A helical minibinder against a thioredoxin-dependent peroxiredoxin

The surface this binder covers is made of several loops and the adjoining ends of helices, with an exposed tryptophan and prolines set among charged and polar side chains. It belongs to a thioredoxin-dependent peroxiredoxin, a peroxide-reducing enzyme, from the Bacteroidota/Chlorobiota group. The 87-residue binder meets it with two helices and the loop between them. All structures here are computer models, and every effect on binding is predicted from them rather than measured.

Target sequence: MIPEGVPAPDFTATTTDGTVVTLSHFQGSNNVVLFFYPEDDTPGCTREACGFRDAKPEYDAADTVIFGVSLDDQSSHQAFTEKFSLNFPLLVDSGGEICAAYGVPVNNGWPKRVTFLINKEGIISKVWEQVHVAAHATEVLQELLAPKKVE

Starting binder sequence: GDDDDEDEELFKMFEEMYLEYVIDDYDTETMRRFLRRMRRFIREMERKKLPRRLRRRLERLKRMYRDLERRAKEQERKEKKKKKKKR

Each trial makes its substitutions in the parent sequence, the best design up to that point, and is compared with it. All substitutions are in the binder.

Trial 1. Met17Gln/Glu20His/Asp24Gln alters the first helix and the loop after it. Met17 rests against target Pro38 and Trp110. Glu20 lies over target Pro43 and Gly44, hydrogen-bonds to the Gly44 backbone and pairs with Arg113, while Asp24 touches target Pro43 and pairs with Arg47. Predicted affinity is much lower, and the variant cannot be placed reliably on the target. Removing both acids and making a nonpolar contact polar could each contribute.

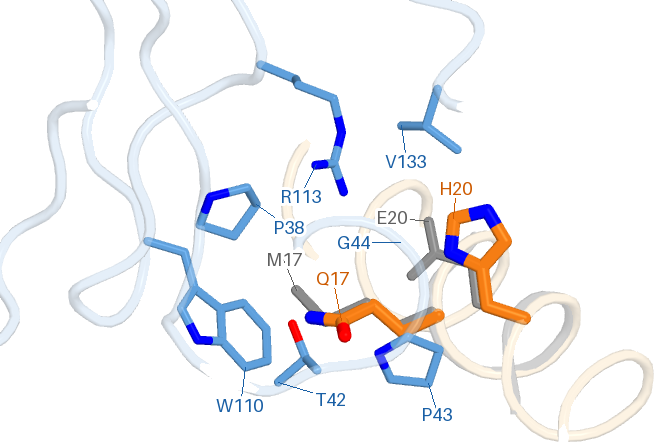
Met17Gln and Glu20His, overlaid on the parent pose near target Pro38, Pro43, Trp110 and Arg113, with old side chains gray, new ones orange and target residues blue. Dashes in these pictures mark polar contacts in a single prediction; the discussion ignores those that don't recur across predictions.

Trial 2. Glu9His/Tyr21Ile changes two residues of the first helix. Glu9 only grazes target Asn107 and Lys112, and the Tyr21 ring leans on target Pro43. The pair is predicted to be highly damaging, and no dependable binding mode emerges. Aromatic rings stack well on proline, so the shorter, branched isoleucine is a plausible cause, though its effect is not isolated.

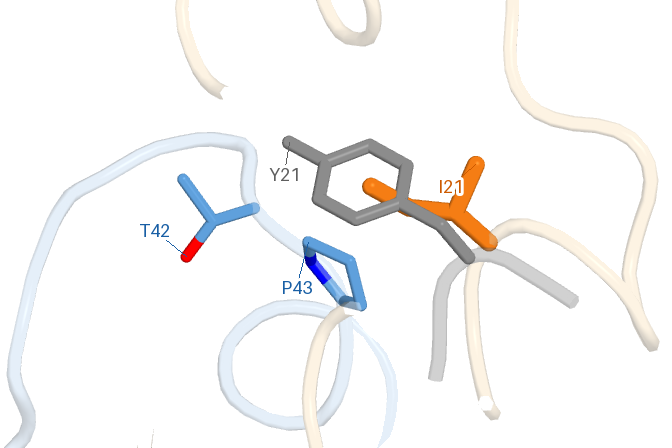
Tyr21Ile beside target Thr42 and Pro43.

Trial 3. In Met13Ile/Asp24Asn, the methionine being replaced contacts target Pro38 and Trp110, and the aspartate touches target Pro43 and forms a salt bridge with Arg47. These substitutions are expected to hurt badly. The models leave the binder's position uncertain. Isoleucine may lack the reach and flexibility of methionine, and asparagine gives up the charge without adding nonpolar surface.

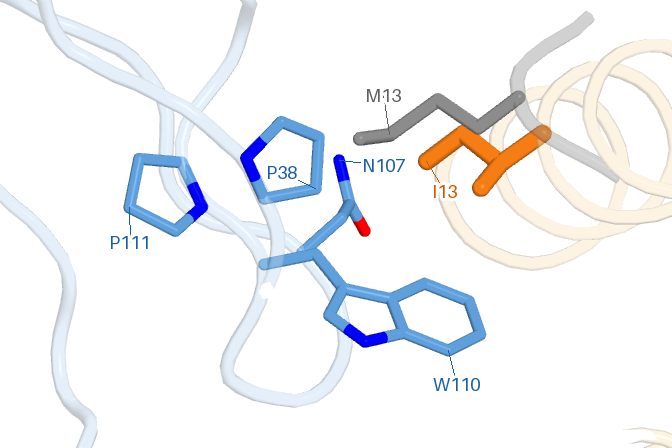
Met13Ile with target Pro38, Asn107, Trp110 and Pro111.

Trial 4. Met17Leu/Tyr26Trp affects both ends of the interface. Met17 sits against target Pro38 and Trp110. Tyr26, in the binder's loop, nestles among target Asp41, Thr42, Pro43 and Thr46, hydrogen-bonding to Asp41, Thr46 and the backbone of Asp41 and Thr42. Predicted affinity falls steeply, with no trustworthy pose to inspect. Tryptophan is bulkier and has no hydroxyl, and leucine is branched, so either may fit poorly despite its chemical resemblance to the original.

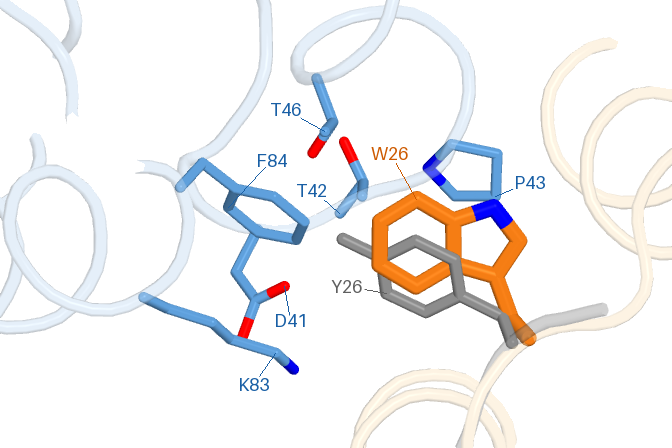
Tyr26Trp among target Asp41, Thr42, Pro43, Thr46 and Phe84.

Trial 5. Glu20Val/Arg33Glu/Arg37Leu replaces three charged residues. Glu20 pairs with target Arg113 beside Pro43 and Gly44. Arg33 and Arg37, on the second helix, both pair with target Glu39, and Arg37 also lies against Trp110. The combination is predicted to be severely damaging and yields no convincing complex. A likely reason is that these salt bridges all become impossible, while a new acid may repel target Glu39.

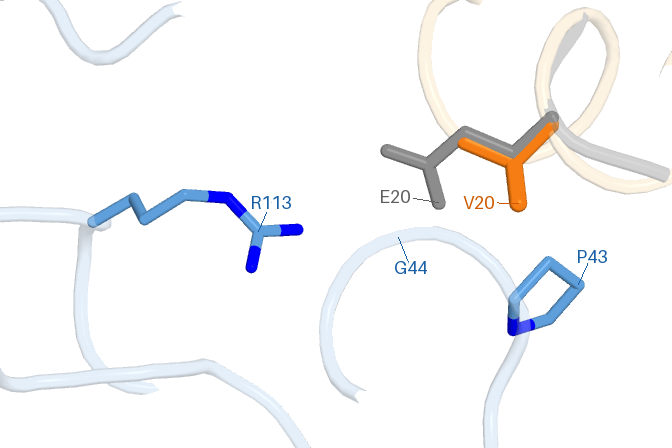
Glu20Val, overlaid on the parent pose, with target Pro43, Gly44 and Arg113.

Trial 6. Glu9Gly/Leu10Ser shortens two neighbors early in the first helix. Glu9 has marginal contact with target Asn107 and Lys112, and Leu10 presses on target Asn107. Predicted affinity is higher, and this variant becomes the parent sequence. Gly9 and Ser10 both skim target Asn107, and Ser10 also brushes Asn108. Binder Phe14 now reaches target Asn108, Met17 trades target Pro38 for Thr42, and Tyr26 loses its hydrogen bond to the target's Thr42 backbone. Smaller side chains may let the helix settle more comfortably against this polar loop.

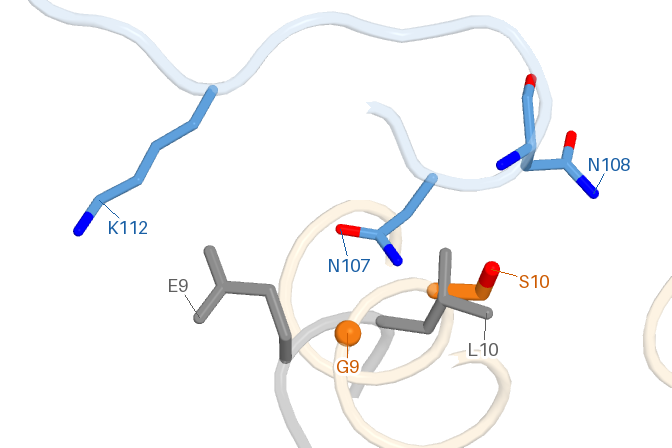
Glu9Gly and Leu10Ser facing target Asn107, Asn108 and Lys112.

Trial 7. Next is Gly9Tyr/Arg37Leu. Gly9 scarcely meets target Asn107, whereas Arg37 pairs with target Glu39, hydrogen-bonds to the Asn108 backbone and lies along Trp110. The change is expected to hurt greatly, and the binding geometry is unresolved. Leucine can make neither polar interaction of the arginine, and tyrosine may crowd the target's asparagine loop.

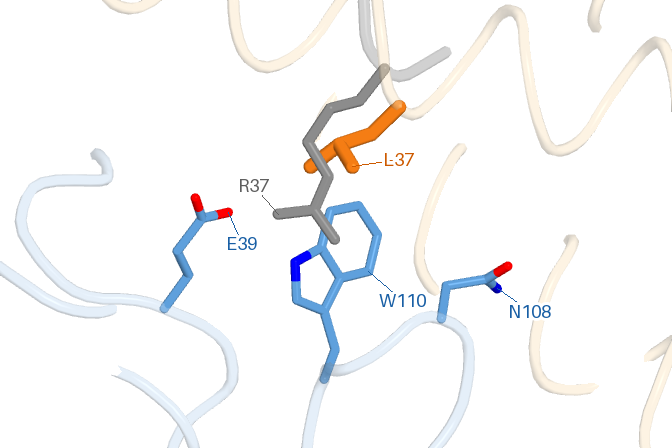
Arg37Leu near target Glu39, Asn108 and Trp110.

Trial 8. Tyr21Leu/Tyr26Phe exchanges two tyrosines. Tyr21 contacts target Pro43, and Tyr26 fits against target Asp41, Thr42, Pro43 and Thr46, with hydrogen bonds to Asp41 and Thr46. Predicted affinity is far lower. Leu21 still meets target Pro43, but Phe26 keeps only its own contact with that proline. Losing the hydroxyl explains the missing hydrogen bonds, and losing the neighboring ring may further loosen the loop.

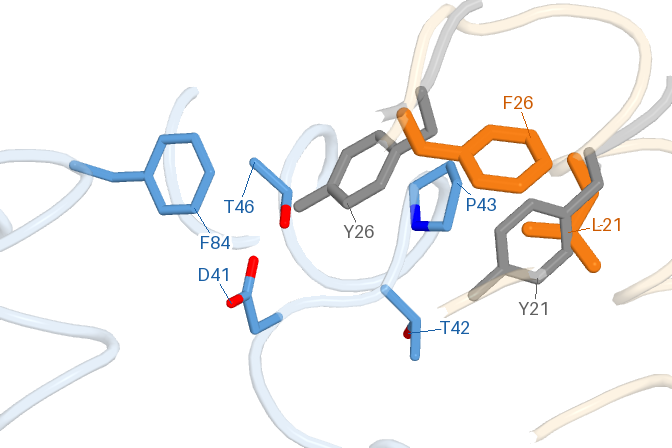
Tyr21Leu and Tyr26Phe with target Asp41, Thr42, Pro43 and Thr46.

Trial 9. Glu20Ile/Arg37Asp involves a salt bridge on each helix. Glu20 engages target Arg113, Pro43 and Gly44, and Arg37 engages target Glu39, Asn108 and Trp110. The pair is predicted to be very damaging, and the binder finds no well-defined position. Isoleucine presumably leaves target Arg113 without its partner, while aspartate brings like charge toward target Glu39.

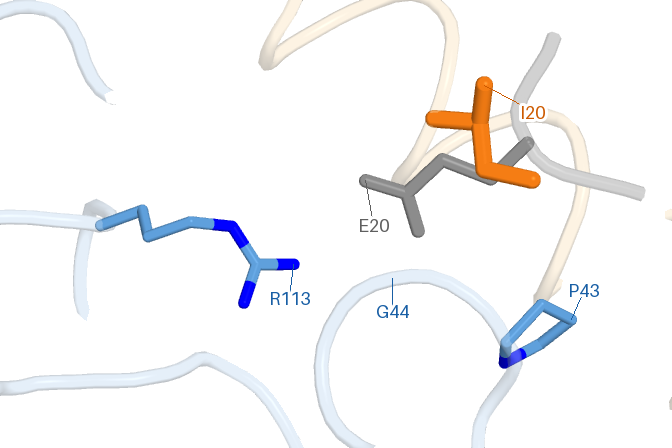
Glu20Ile next to target Pro43, Gly44 and Arg113.

Trial 10. Phe14Thr/Tyr26Phe/Arg37Met touches both helices and the loop. Phe14 lies against target Asn108 and Trp110, Tyr26 hydrogen-bonds to target Asp41 and Thr46, and Arg37 spans target Glu39, Asn108 and Trp110. Predicted affinity is lower. Thr14 hydrogen-bonds to target Asn108 but leaves Trp110. Phe26 stays in the tyrosine's niche and reaches target Phe84, without hydrogen bonds, and Met37 contacts target Asn108 and Trp110, without polar links. Gains elsewhere, including binder Met17 against target Pro38 and binder Phe41 against target Asn108, apparently do not repay these losses.

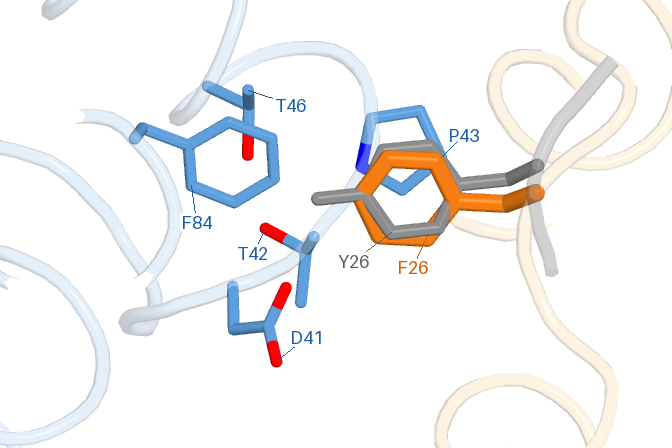
Tyr26Phe amid target Asp41, Thr42, Pro43, Thr46 and Phe84.

Trial 11. In Gly9Gln/Tyr21Val, the glycine is at the fringe of target Asn107 and the tyrosine covers target Pro43. These substitutions are expected to hurt considerably. Gln9 makes fuller contact with target Asn107, and Val21 still touches Pro43. However, binder Glu20 loses target Gly44 and Arg113, and Tyr26 loses its hydrogen bond to target Asp41, although the binder's Arg33 and Arg37 add contacts with target Asp40 and Glu39, respectively. Either substitution could be shifting the helix away from its best position.

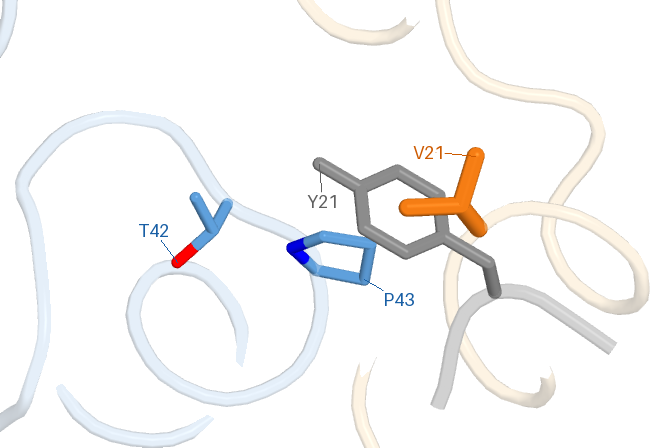
Tyr21Val alongside target Thr42 and Pro43.

Trial 12. Asp24Phe/Phe34Leu adds a ring in the loop and removes one from the second helix. Asp24 touches target Pro43 and pairs with Arg47, and Phe34 contacts target Trp110. The pair is predicted to be advantageous and is carried forward. Phe24 lies against target Pro43 and Arg47, and Leu34 stays on Trp110. Binder Met13 gains target Asn107, Met17 regains Pro38, and Tyr26 reaches Phe84. A ring covering the proline and arginine may be worth more than an exposed salt bridge, though Leu34 could share the credit.

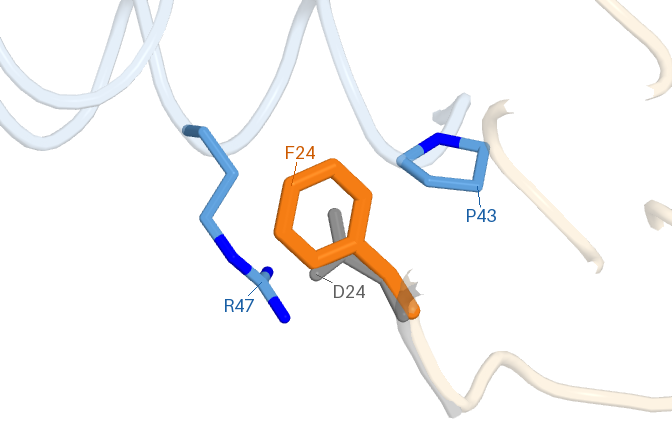
Asp24Phe with target Pro43 and Arg47.

Trial 13. Tyr21Phe/Phe24Trp/Phe41Gln changes three aromatic residues. Tyr21 and Phe24 both contact target Pro43, Phe24 also meets Arg47, and binder Phe41 lightly brushes target Asn108. Predicted affinity drops sharply, and the models offer no credible arrangement of the two chains. The cause is unclear: the missing hydroxyl, the larger ring or weaker packing between the binder's own helices could be involved.

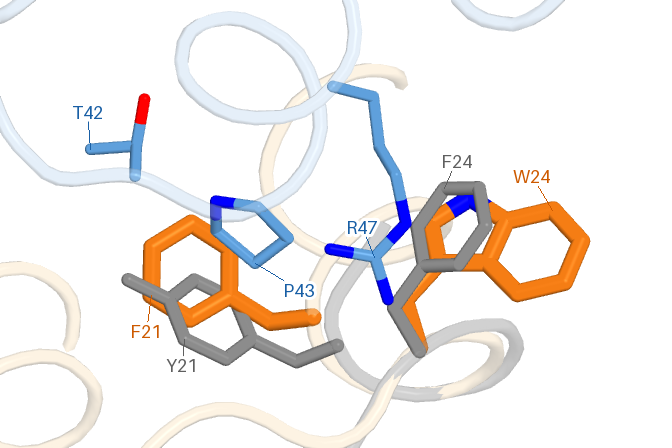
Tyr21Phe and Phe24Trp, overlaid on the parent pose, near target Thr42, Pro43 and Arg47.

Trial 14. Gly9Tyr/Phe24Trp/Tyr26Met follows. Gly9 just reaches target Asn107, Phe24 covers target Pro43 and Arg47, and Tyr26 occupies the niche between target Asp41, Thr42, Pro43, Thr46 and Phe84. The set is predicted to be strongly damaging. Tyr9 contacts target Asn107 and Lys112, and Trp24 keeps the phenylalanine's partners, but Met26 touches only target Thr42 and Pro43 and makes no hydrogen bonds. Binder Met13 and Met17 also lose target Asn107 and Thr42, respectively. The poorly filled niche is the most evident suspect.

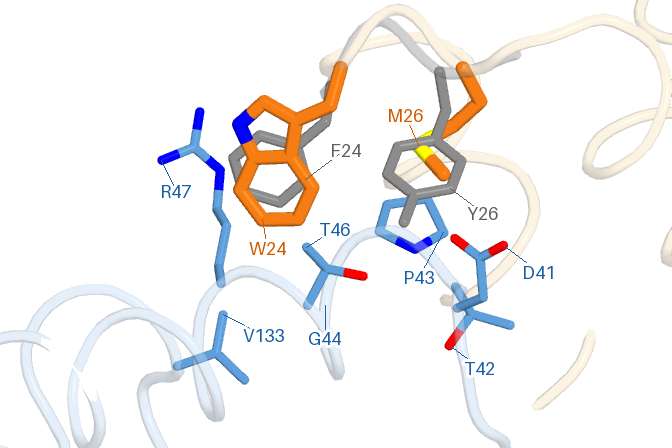
Phe24Trp and Tyr26Met with target Asp41, Thr42, Pro43, Thr46 and Arg47.

Trial 15. Glu20Asp/Asp27Glu/Leu34Phe changes the length of two acids and restores the original residue 34. Glu20 pairs with target Arg113 and hydrogen-bonds to the Gly44 backbone, Asp27 pairs with target Lys83 close to the like-charged Asp41, and Leu34 contacts target Trp110. The combination is expected to help and becomes the parent sequence. Asp20 keeps the salt bridge and its contact with target Pro43 and Gly44, but not the hydrogen bond. Glu27 and Phe34 retain their predecessors' partners. Binder Glu6 gains a backbone hydrogen bond with target Asn107, Met13 moves from target Asn107 to Lys112, and Phe24 reaches target Gly44. Binder Arg33 loses target Glu39, and Thr30 loses close contact with target Asp41. The shorter acid may let the helix sit closer, but the contacts do not single out a cause.

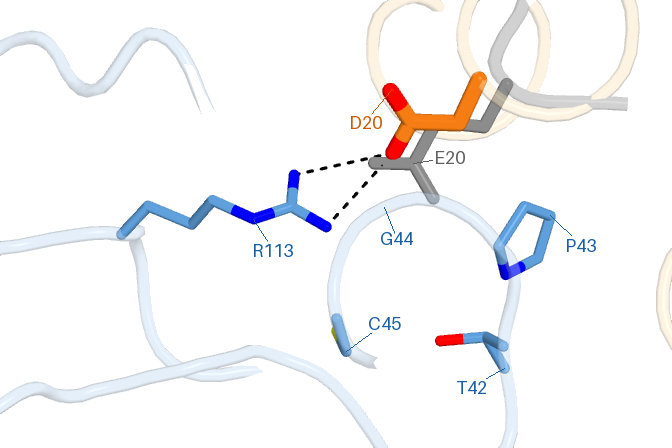
Glu20Asp beside target Pro43, Gly44 and Arg113.

Trial 16. Ile23Glu/Asp25Glu/Thr30Val lies in and around the binder's loop. Ile23 and Asp25 have no persistent partner on the target, and Thr30 only skirts target Asp41 and Thr42. The substitutions are predicted to be tolerated, with essentially no change, so the parent sequence is kept. Glu23 and Glu25 remain unengaged, Val30 meets target Thr42, and binder Arg33 pairs with target Glu39 again. These peripheral contacts seem to add little.

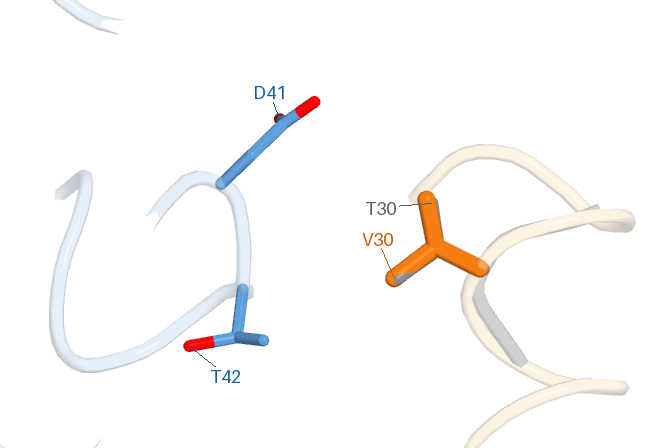
Thr30Val near target Asp41 and Thr42.

The best design is that of trial 15, which differs from the start by Glu9Gly/Leu10Ser/Glu20Asp/Asp24Phe/Asp27Glu. Its predicted affinity is much higher than the starting binder's, and its interface is modelled with confidence. In that model, binder Ser10 hydrogen-bonds to target Asn108 and Phe24 extends to target Val133.

Final binder sequence: GDDDDEDEGSFKMFEEMYLDYVIFDYETETMRRFLRRMRRFIREMERKKLPRRLRRRLERLKRMYRDLERRAKEQERKEKKKKKKKR

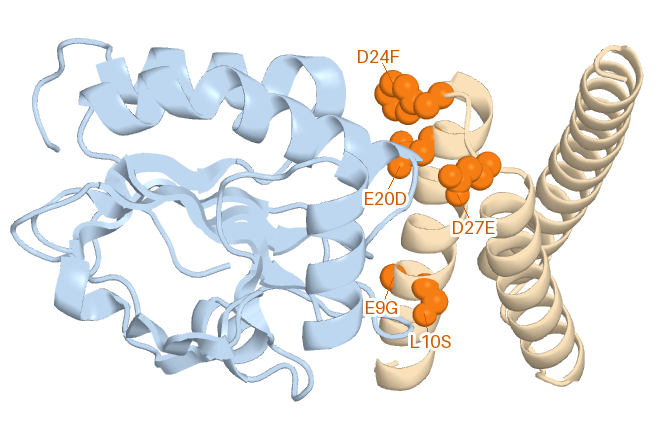
The whole final complex, with the target pale blue, the binder pale orange and side chains that differ from the start as orange spheres.

The predictions favor a binder that covers two nonpolar landmarks, target Pro43 and Trp110. Around Pro43 they favor aromatic rings: Tyr21, Phe24 and Tyr26, the last also hydrogen-bonding to target Asp41 and Thr46. Around Trp110 they favor flexible Met13 and Met17, which also reach target Pro38, together with Phe14 and a hydrophobic residue at 34. Charges complete the fit, with a binder acid at 20 for target Arg113, another at 27 for target Lys83, and Arg37 for target Glu39. Facing target Asn107 and Asn108, small residues at binder positions 9 and 10 are preferred.

The predictions argue against replacing binder Tyr21 or Tyr26, removing the charge at 20 or 37, branching the side chains at 13 or 17, enlarging residue 9, or putting tryptophan at 24. Because every trial combines substitutions, these preferences describe patterns across variants and do not establish the effect of any one residue.